A phenylalanine near the end of the target chain is the only phenyl ring in a helical binding site that mixes hydrophobic side chains with charged and polar ones. The target is a FrmR-family DNA-binding transcriptional regulator from Pseudomonadaceae, and its partner is an 89-residue minibinder. Every structure and binding outcome here is computed, with no experimental measurement behind it.

Target sequence: MQTPAQQHQDAMLKRLARIEGQVRGLQAMIRRGEDCEAIAQQFSAARKALDRAYQAMLMCLVEEAMHDTAQDSAETLAKVRAIFTKYT

Starting binder: MAEKKIKKLKELQKKDAKELKRLVSKKRKLLMPEEDSDPDSDNPAAYEEDDAKVKSLLRRIDAVLDRSEEREKKYKALAEKAKEKEKEK

Here is the predicted structure of the unmutated complex.
Amino acid sequence: MQTPAQQHQDAMLKRLARIEGQVRGLQAMIRRGEDCEAIAQQFSAARKALDRAYQAMLMCLVEEAMHDTAQDSAETLAKVRAIFTKYT
Amino acid sequence: MAEKKIKKLKELQKKDAKELKRLVSKKRKLLMPEEDSDPDSDNPAAYEEDDAKVKSLLRRIDAVLDRSEEREKKYKALAEKAKEKEKEK
């Protein structure tokens, strides 16, 4: 039985593997000389997938900070604000 | 008088932290569906609907963080004023 942390890790690795495949597919399309519109559509899909993975990782950082500062609401708010400033 | 305002501001900070925790948990769950292995997802309308929900939650998180920053500024100003008054004694 997987822990929540192992489930998050496994889900993230699957997302990154799919993104890697999308990037390899883009390379192959470019080598074949496929038109710009076809490449742009695939590029857009890969970009959205990466953004979703990045957003999920950001929430993981935020939840960790909130757990670490649970006794002090002012510290929690300041730390989460700092994370958002740095990564968004 | 200043003591009462400081207590109220701290109470509001606790409320902000609770709301933030709720919103962050909700956004994380939306971003990490249980079945994220999807070899044949061909429903772009569902993807667009989820994107709108993610953006809405982000705006709400930003709003909580923004008002918490303004409250922190008020708290610091009140604490500085209370220090000055104590020095005059």
């Amino acid at each position: 039985m997987q822990t929540p942390a192992q489930q998050h890790q496994d889900a993230m690795l699957k997302r990154l593997a799919r993104i890697e495949g999308q990037v390899r597919g883009l390379q192959a399309m470019i080598r074949r000389g496929e038109d710009c519109e076809a490449i742009a559509q695939q590029f857009s899909a890969a970009r959205k997938a990466l953004d979703r993975a990045y957003q999920a990782m950001l929430m993981c950082l935020v939840e960790e900070a909130m757990h670490d500062t649970a006794q002090d609401s002012a510290e929690t708010l300041a730390k989460v604000r700092a994370i958002f400033t740095k990564y968004t | 008088m200043a003591e009462k305002k400081i207590k109220k501001l701290k109470e509001l900070q606790k409320k902000d932290a609770k709301e933030l925790k709720r919103l962050v948990s909700k956004k994380r769950k939306l971003l990490m569906p249980e079945e994220d292995s999807d070899p044949d997802s061909d429903n772009p309308a569902a993807y667009e609907e989820d994107d709108a929900k993610v953006k809405s939650l982000l705006r709400r998180i930003d709003a909580v963080l923004d008002r918490s920053e303004e409250r922190e500024k008020k708290y610091k100003a009140l604490a500085e004023k209370a220090k000055e008054k104590e020095k005059e004694k």

The phenylalanine is the target's F84, and L58, I61 and L65 of binder helix 2 gather around it. Binder helix 1 runs past the target's L77, M66, M59 and Q55. Mutations always refer to the binder, and each design is built on and compared with the working design, meaning the best so far.

## Design 1: Q13L, L31I and E72A

Relative to the starting binder, predicted binding deteriorates with Q13L, L31I and E72A. On helix 1, Q13 rests against the target's A74 and L77, which leucine only grazes, while I31 keeps the backbone hydrogen bond to target R15. On helix 2, A72 gives up the salt bridge to target R81. Losses at 13 and 72 are plausible causes, but their effects cannot be separated. The starting binder remains the working design.

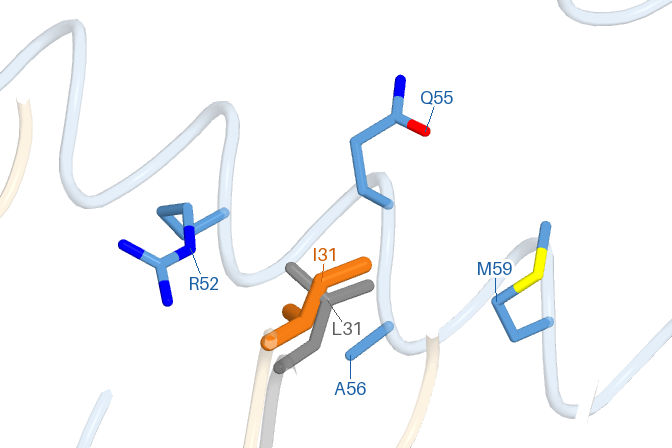
L31I, with the old side chain gray and the new one orange, beside target R52, Q55, A56 and M59 in blue. These views use one predicted model apiece and draw its polar contacts as dashes; some don't hold up in repeat predictions, and the text doesn't count them.

## Design 2: S37Q and S68E

When it comes to S37Q and S68E, modelled binding gets worse. Loop residue S37 has no lasting contact, whereas S68 on helix 2 touches target L77 and hydrogen-bonds to target R81. The mutant cannot be placed reliably on the target, so crowding by the larger glutamate is only a guess. Both mutations are dropped.

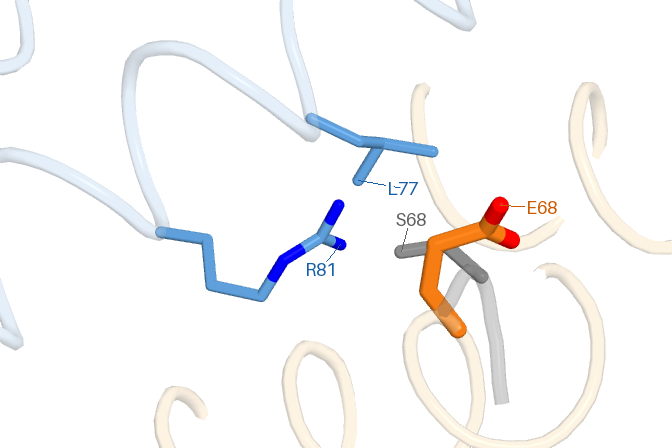
S68E beside target L77 and R81.

## Design 3: Y47L

With Y47L introduced, predicted affinity holds about steady. The tyrosine on helix 2 lies against the target's K48 and R52, and the shorter leucine makes no consistent contact. The ring's packing therefore seems to contribute little here. The working design keeps Y47.

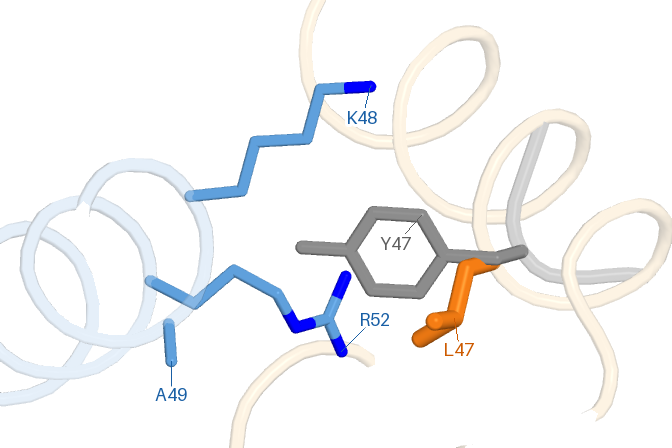
Y47L near target K48, A49 and R52.

## Design 4: I61L

I61L amounts to a predicted setback. I61 on helix 2 sits against target F84, and the leucine version yields no trustworthy bound arrangement. The two side chains are the same size and branch at different carbons, which suggests that shape matters here as well as hydrophobicity. Isoleucine stays.

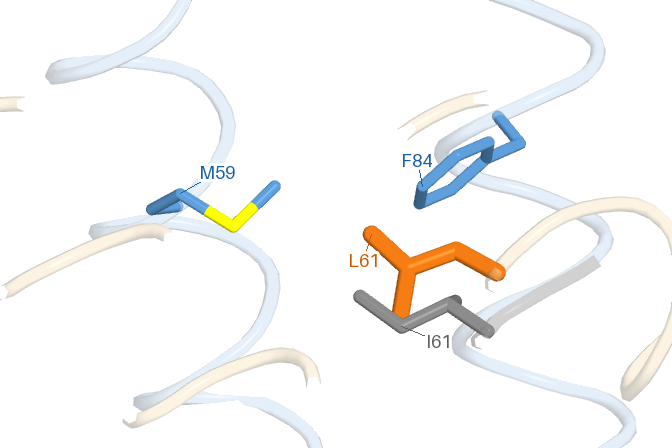
I61L with target M59 and F84.

## Design 5: K21L

In silico, K21L should lower affinity for the target. Lysine and leucine both reach from helix 1 to target M66. Elsewhere, binder L20 picks up M66, binder D50 pairs with target R52, and binder Q13 loses target A74. Leucine looks a natural partner for methionine, and these contacts do not explain the decline. The mutation is discarded.

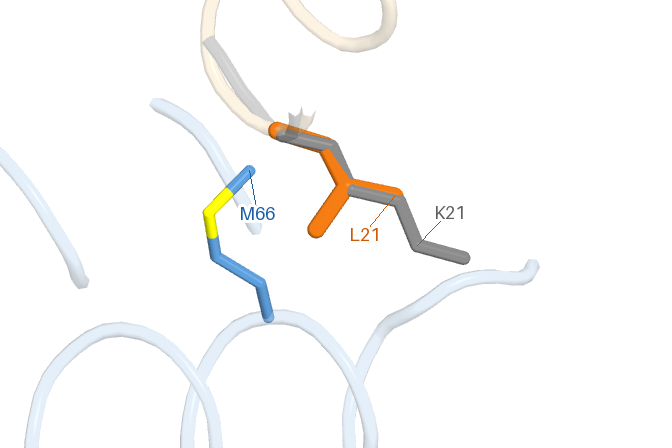
K21L next to target M66.

## Design 6: K21S

For K21S, predicted binding remains essentially unchanged from the working design. Serine only brushes target M66, and binder L20 again gains contact with that methionine. A long side chain at 21 thus appears dispensable, but with no advantage to serine, K21 remains.

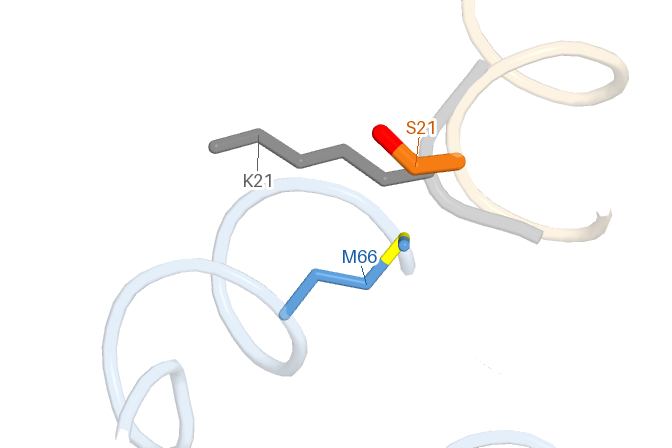
K21S next to target M66.

## Design 7: L31Q and S37Q

As for L31Q and S37Q, computed binding stays about where it was. L31, at the end of helix 1, packs against the target's Q55 and A56 and hydrogen-bonds through its backbone to R15. Glutamine merely skims this patch, and binder K27 loses its hydrogen bond to Q55. Loop position 37 still has no stable partner. The region seems to tolerate a looser fit, though neither mutation is kept.

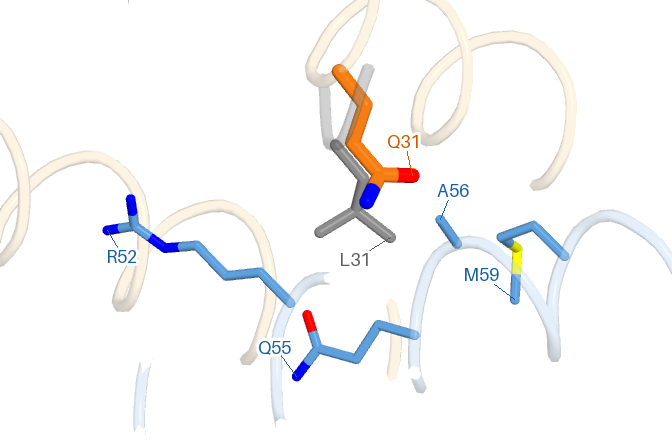
L31Q among target R52, Q55, A56 and M59.

## Design 8: D51R and E72L

With D51R and E72L introduced, expected affinity falls. Both sit on helix 2, where D51 lightly touches target R52 and E72 forms a salt bridge with target R81. The mutant has no dependable pose, but placing a positive charge near one arginine and removing the counter-charge from another could each be costly. The working design is unchanged.

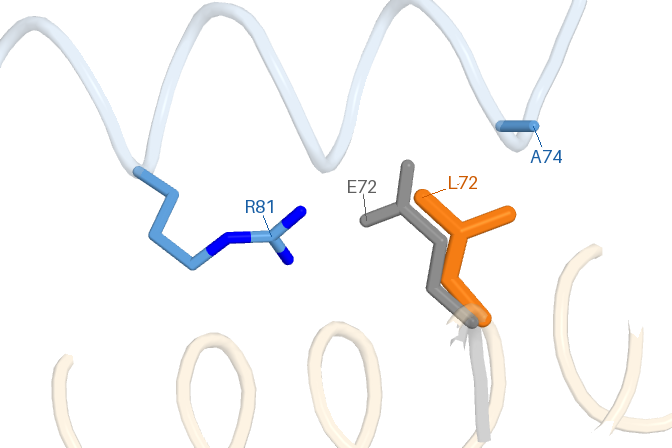
E72L, laid onto the earlier design's pose, near target A74 and R81.

## Design 9: D16S and V24D

Together, D16S and V24D are a large predicted setback. On helix 1, D16 touches target L77, while V24 nestles among the target's V62, E63 and M66. An aspartate at 24 would put a charge on a largely hydrophobic patch, right beside another acid. That is the likeliest explanation, although the mutant's placement is uncertain and D16S may contribute. Neither is retained.

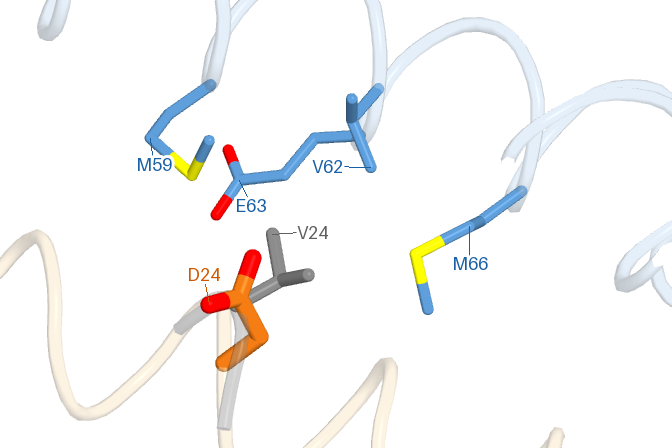
V24D, laid onto the earlier design's pose, with target M59, V62, E63 and M66.

## Design 10: M32E and I61F

By computation, M32E and I61F should lower affinity. Loop residue M32 grazes the target's H8, A11, R15 and A56, and glutamate brushes only R15. F61 keeps target F84 and reaches M59, yet binder V24 loses target V62 and binder Q13 loses target A74. The bulkier ring may push helix 1 out of place, though M32E could share the blame. Both are set aside.

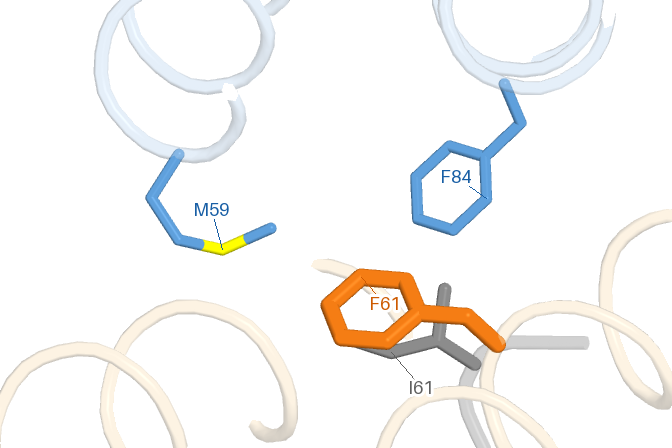
I61F with target M59 and F84.

## Design 11: D38E and V54R

Relative to the working design, predicted binding improves with D38E and V54R. In the loop, D38 has no lasting contact, but glutamate, one methylene longer, forms salt bridges with the target's R15, R18 and R52. On helix 2, V54 hardly reaches R52. Arginine packs along it despite their like charges, pairs with target D51, and hydrogen-bonds to target Q55 and the backbone of target K48.

Both longer side chains appear to find complementary charges previously out of reach, though neither is tested alone. This becomes the working design.

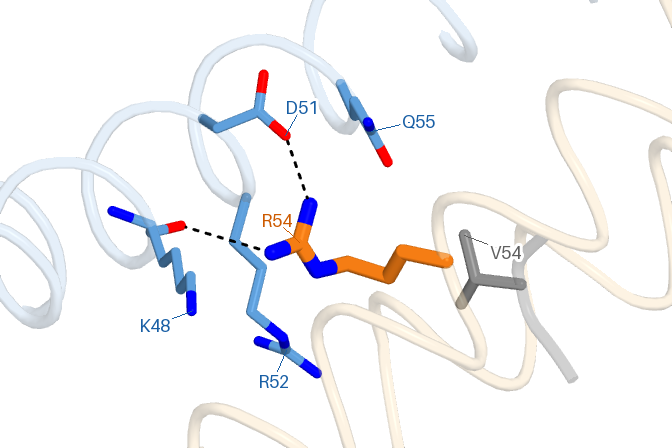
V54R among target K48, D51, R52 and Q55.

## Design 12: S68E

When it comes to S68E alone, predicted binding gets worse. Serine and glutamate both contact target L77, and the acid gains no salt bridge with nearby target R81. Binder D16 loses L77, and binder R54 loses its bond to the target's K48 backbone. An unpaired charge against leucine is probably unfavorable, which would also fit design 2. S68 stays.

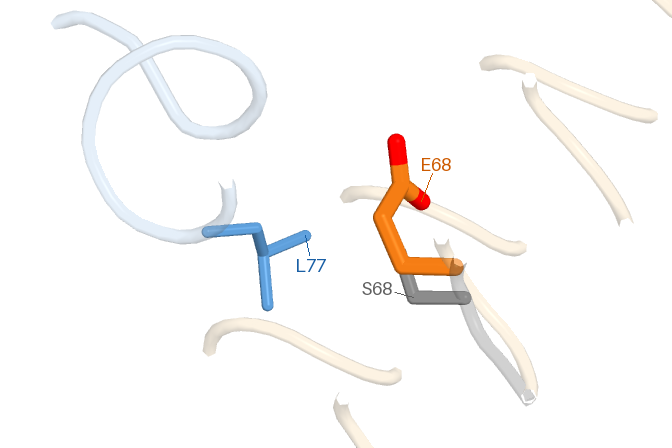
S68E beside target L77.

## Design 13: R28I

With R28I introduced, modelled affinity falls. R28 on helix 1 forms a salt bridge with target E63. Isoleucine still touches E63 and adds target M59, but it cannot pair with a charge, and binder V24 loses its own contact with E63. The added packing apparently fails to repay the lost bridge, so R28 is kept.

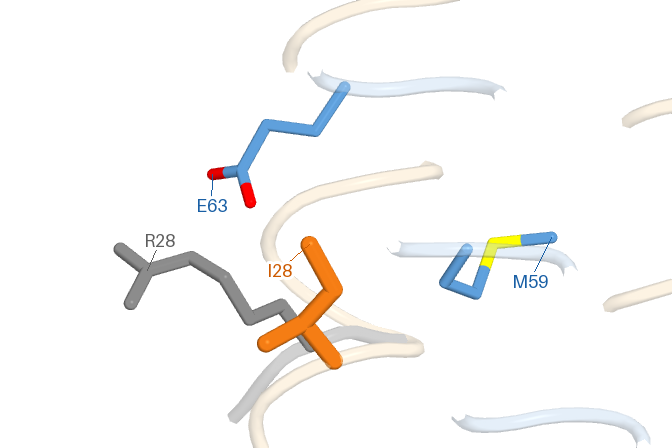
R28I with target M59 and E63.

## Design 14: D50F, D51E and Y75L

The prediction for D50F, D51E and Y75L is a large setback. All lie on helix 2. F50 trades a salt bridge with target R52 for simple packing, E51 loses the aspartate's contact with target K48, and position 75 has no steady contact either way. Binder K27 also lets go of target Q55. Weaker acidic contact with this basic patch may be responsible, although Y75L could disturb the binder's own fold. None is carried forward.

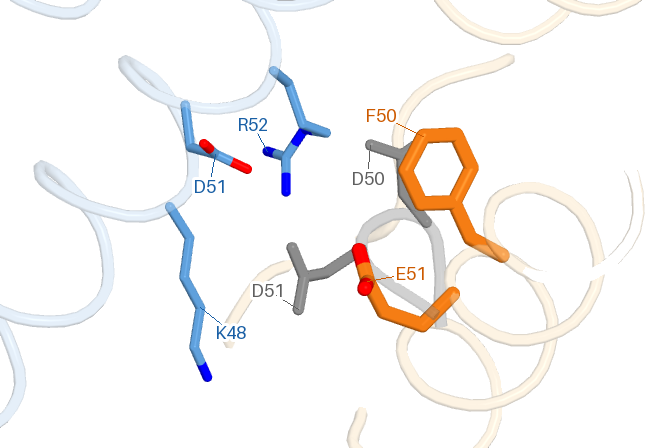
D50F and D51E near target K48, D51 and R52.

## Design 15: K27Q

In silico, K27Q should raise affinity for the target. Like lysine, glutamine at this helix 1 position hydrogen-bonds to target Q55 and lies against M59. Binder L58 gains contact with Q55, while binder R54 loses its bond to the target's K48 backbone. These modest shifts do not clearly explain the gain. Glutamine may help by keeping the hydrogen bond without a positive charge near R54, which also binds Q55. K27Q joins the working design.

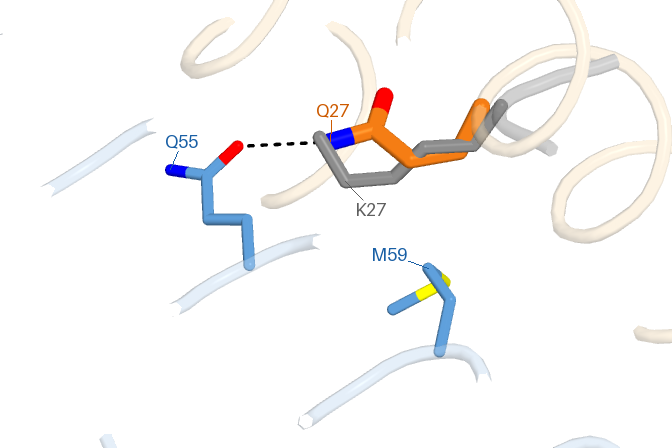
K27Q with target Q55 and M59.

## Design 16: D16E, M32Y and Y47L

For D16E, M32Y and Y47L, computed binding improves over the working design. E16 keeps the contact with target L77. Y47, which now rests on the target's A45 and A49, gives way to a leucine touching A45 alone. In the loop, M32 only grazes target R15, whereas tyrosine packs against the target's H8 and A11 and hydrogen-bonds to H8. A ring with a polar tip suits that histidine and alanine well, but no design isolates its contribution. All three mutations are carried forward.

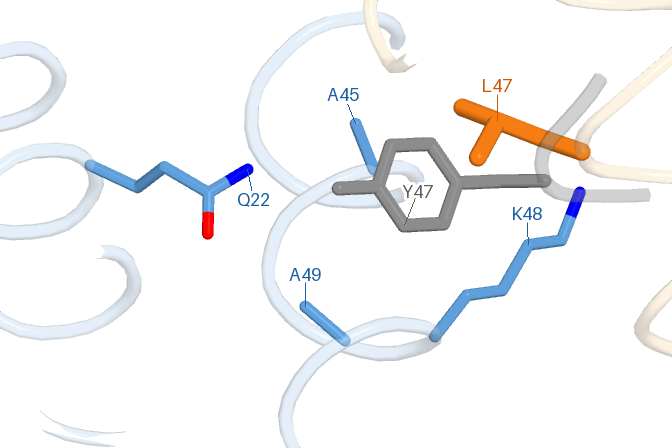
Y47L near target Q22, A45, K48 and A49.

## Design 17: E48K, R54Y and S68N

Turning to E48K, R54Y and S68N, predicted binding gets worse. Reversing the charge at binder position 48, on helix 2, removes its salt bridge to target K48. Y54 still lies against the target's R52 and Q55, but lacks arginine's bridge to target D51 and its hydrogen bond to Q55. Binder Q27 also loses its bond to Q55, while N68 keeps target L77. The thinner polar network probably accounts for the decline, and the mutations are dropped.

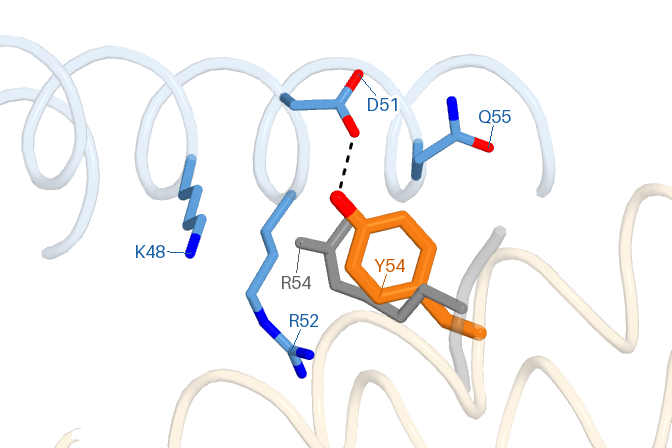
R54Y among target K48, D51, R52 and Q55.

## The resulting binder

The best overall is design 16, which carries D16E, K27Q, M32Y, D38E, Y47L and V54R and is predicted to bind far better than the starting binder.

Final sequence: MAEKKIKKLKELQKKEAKELKRLVSKQRKLLYPEEDSEPDSDNPAALEEDDAKRKSLLRRIDAVLDRSEEREKKYKALAEKAKEKEKEK

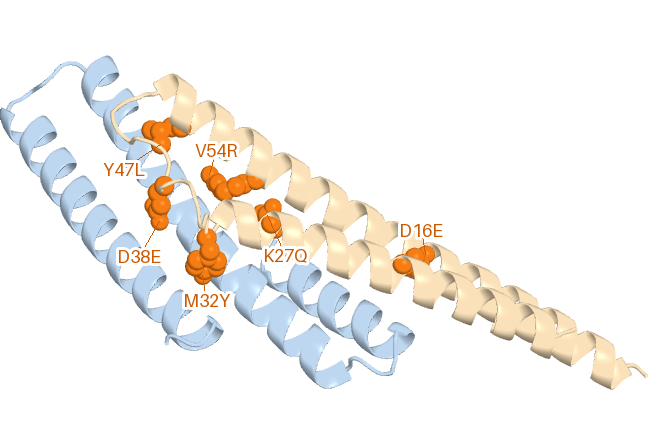
The final complex, with the target pale blue, the binder pale orange and the side chains that differ from the start as orange spheres.

The predictions favor a closely fitted hydrophobic core: binder V24 against the target's V62 and M66, binder L20 against V80, and binder L58, I61 and L65 around F84. Isoleucine is preferred at 61, where even leucine fares worse.

Around that core, they favor complementary charges with enough reach. Binder E38 meets the target's R15, R18 and R52, while binder E48, D50 and E72 pair with target K48, R52 and R81 respectively. Binder R28 and R54 answer target E63 and D51. Neutral hydrogen-bonding side chains complete the interface, with binder Q27 on target Q55 and binder Y32 on target H8. Among the gains, only K27Q is established on its own.

Binder positions 37 and 47 appear forgiving, and 21 accepts serine but not leucine. The predictions argue against glutamate at 68 and against trading R28's salt bridge for hydrophobic packing. On the less direct evidence of combined mutations, they also discourage a charge at 24, extra bulk at 61 and removing the acids that face the target's lysine and arginines.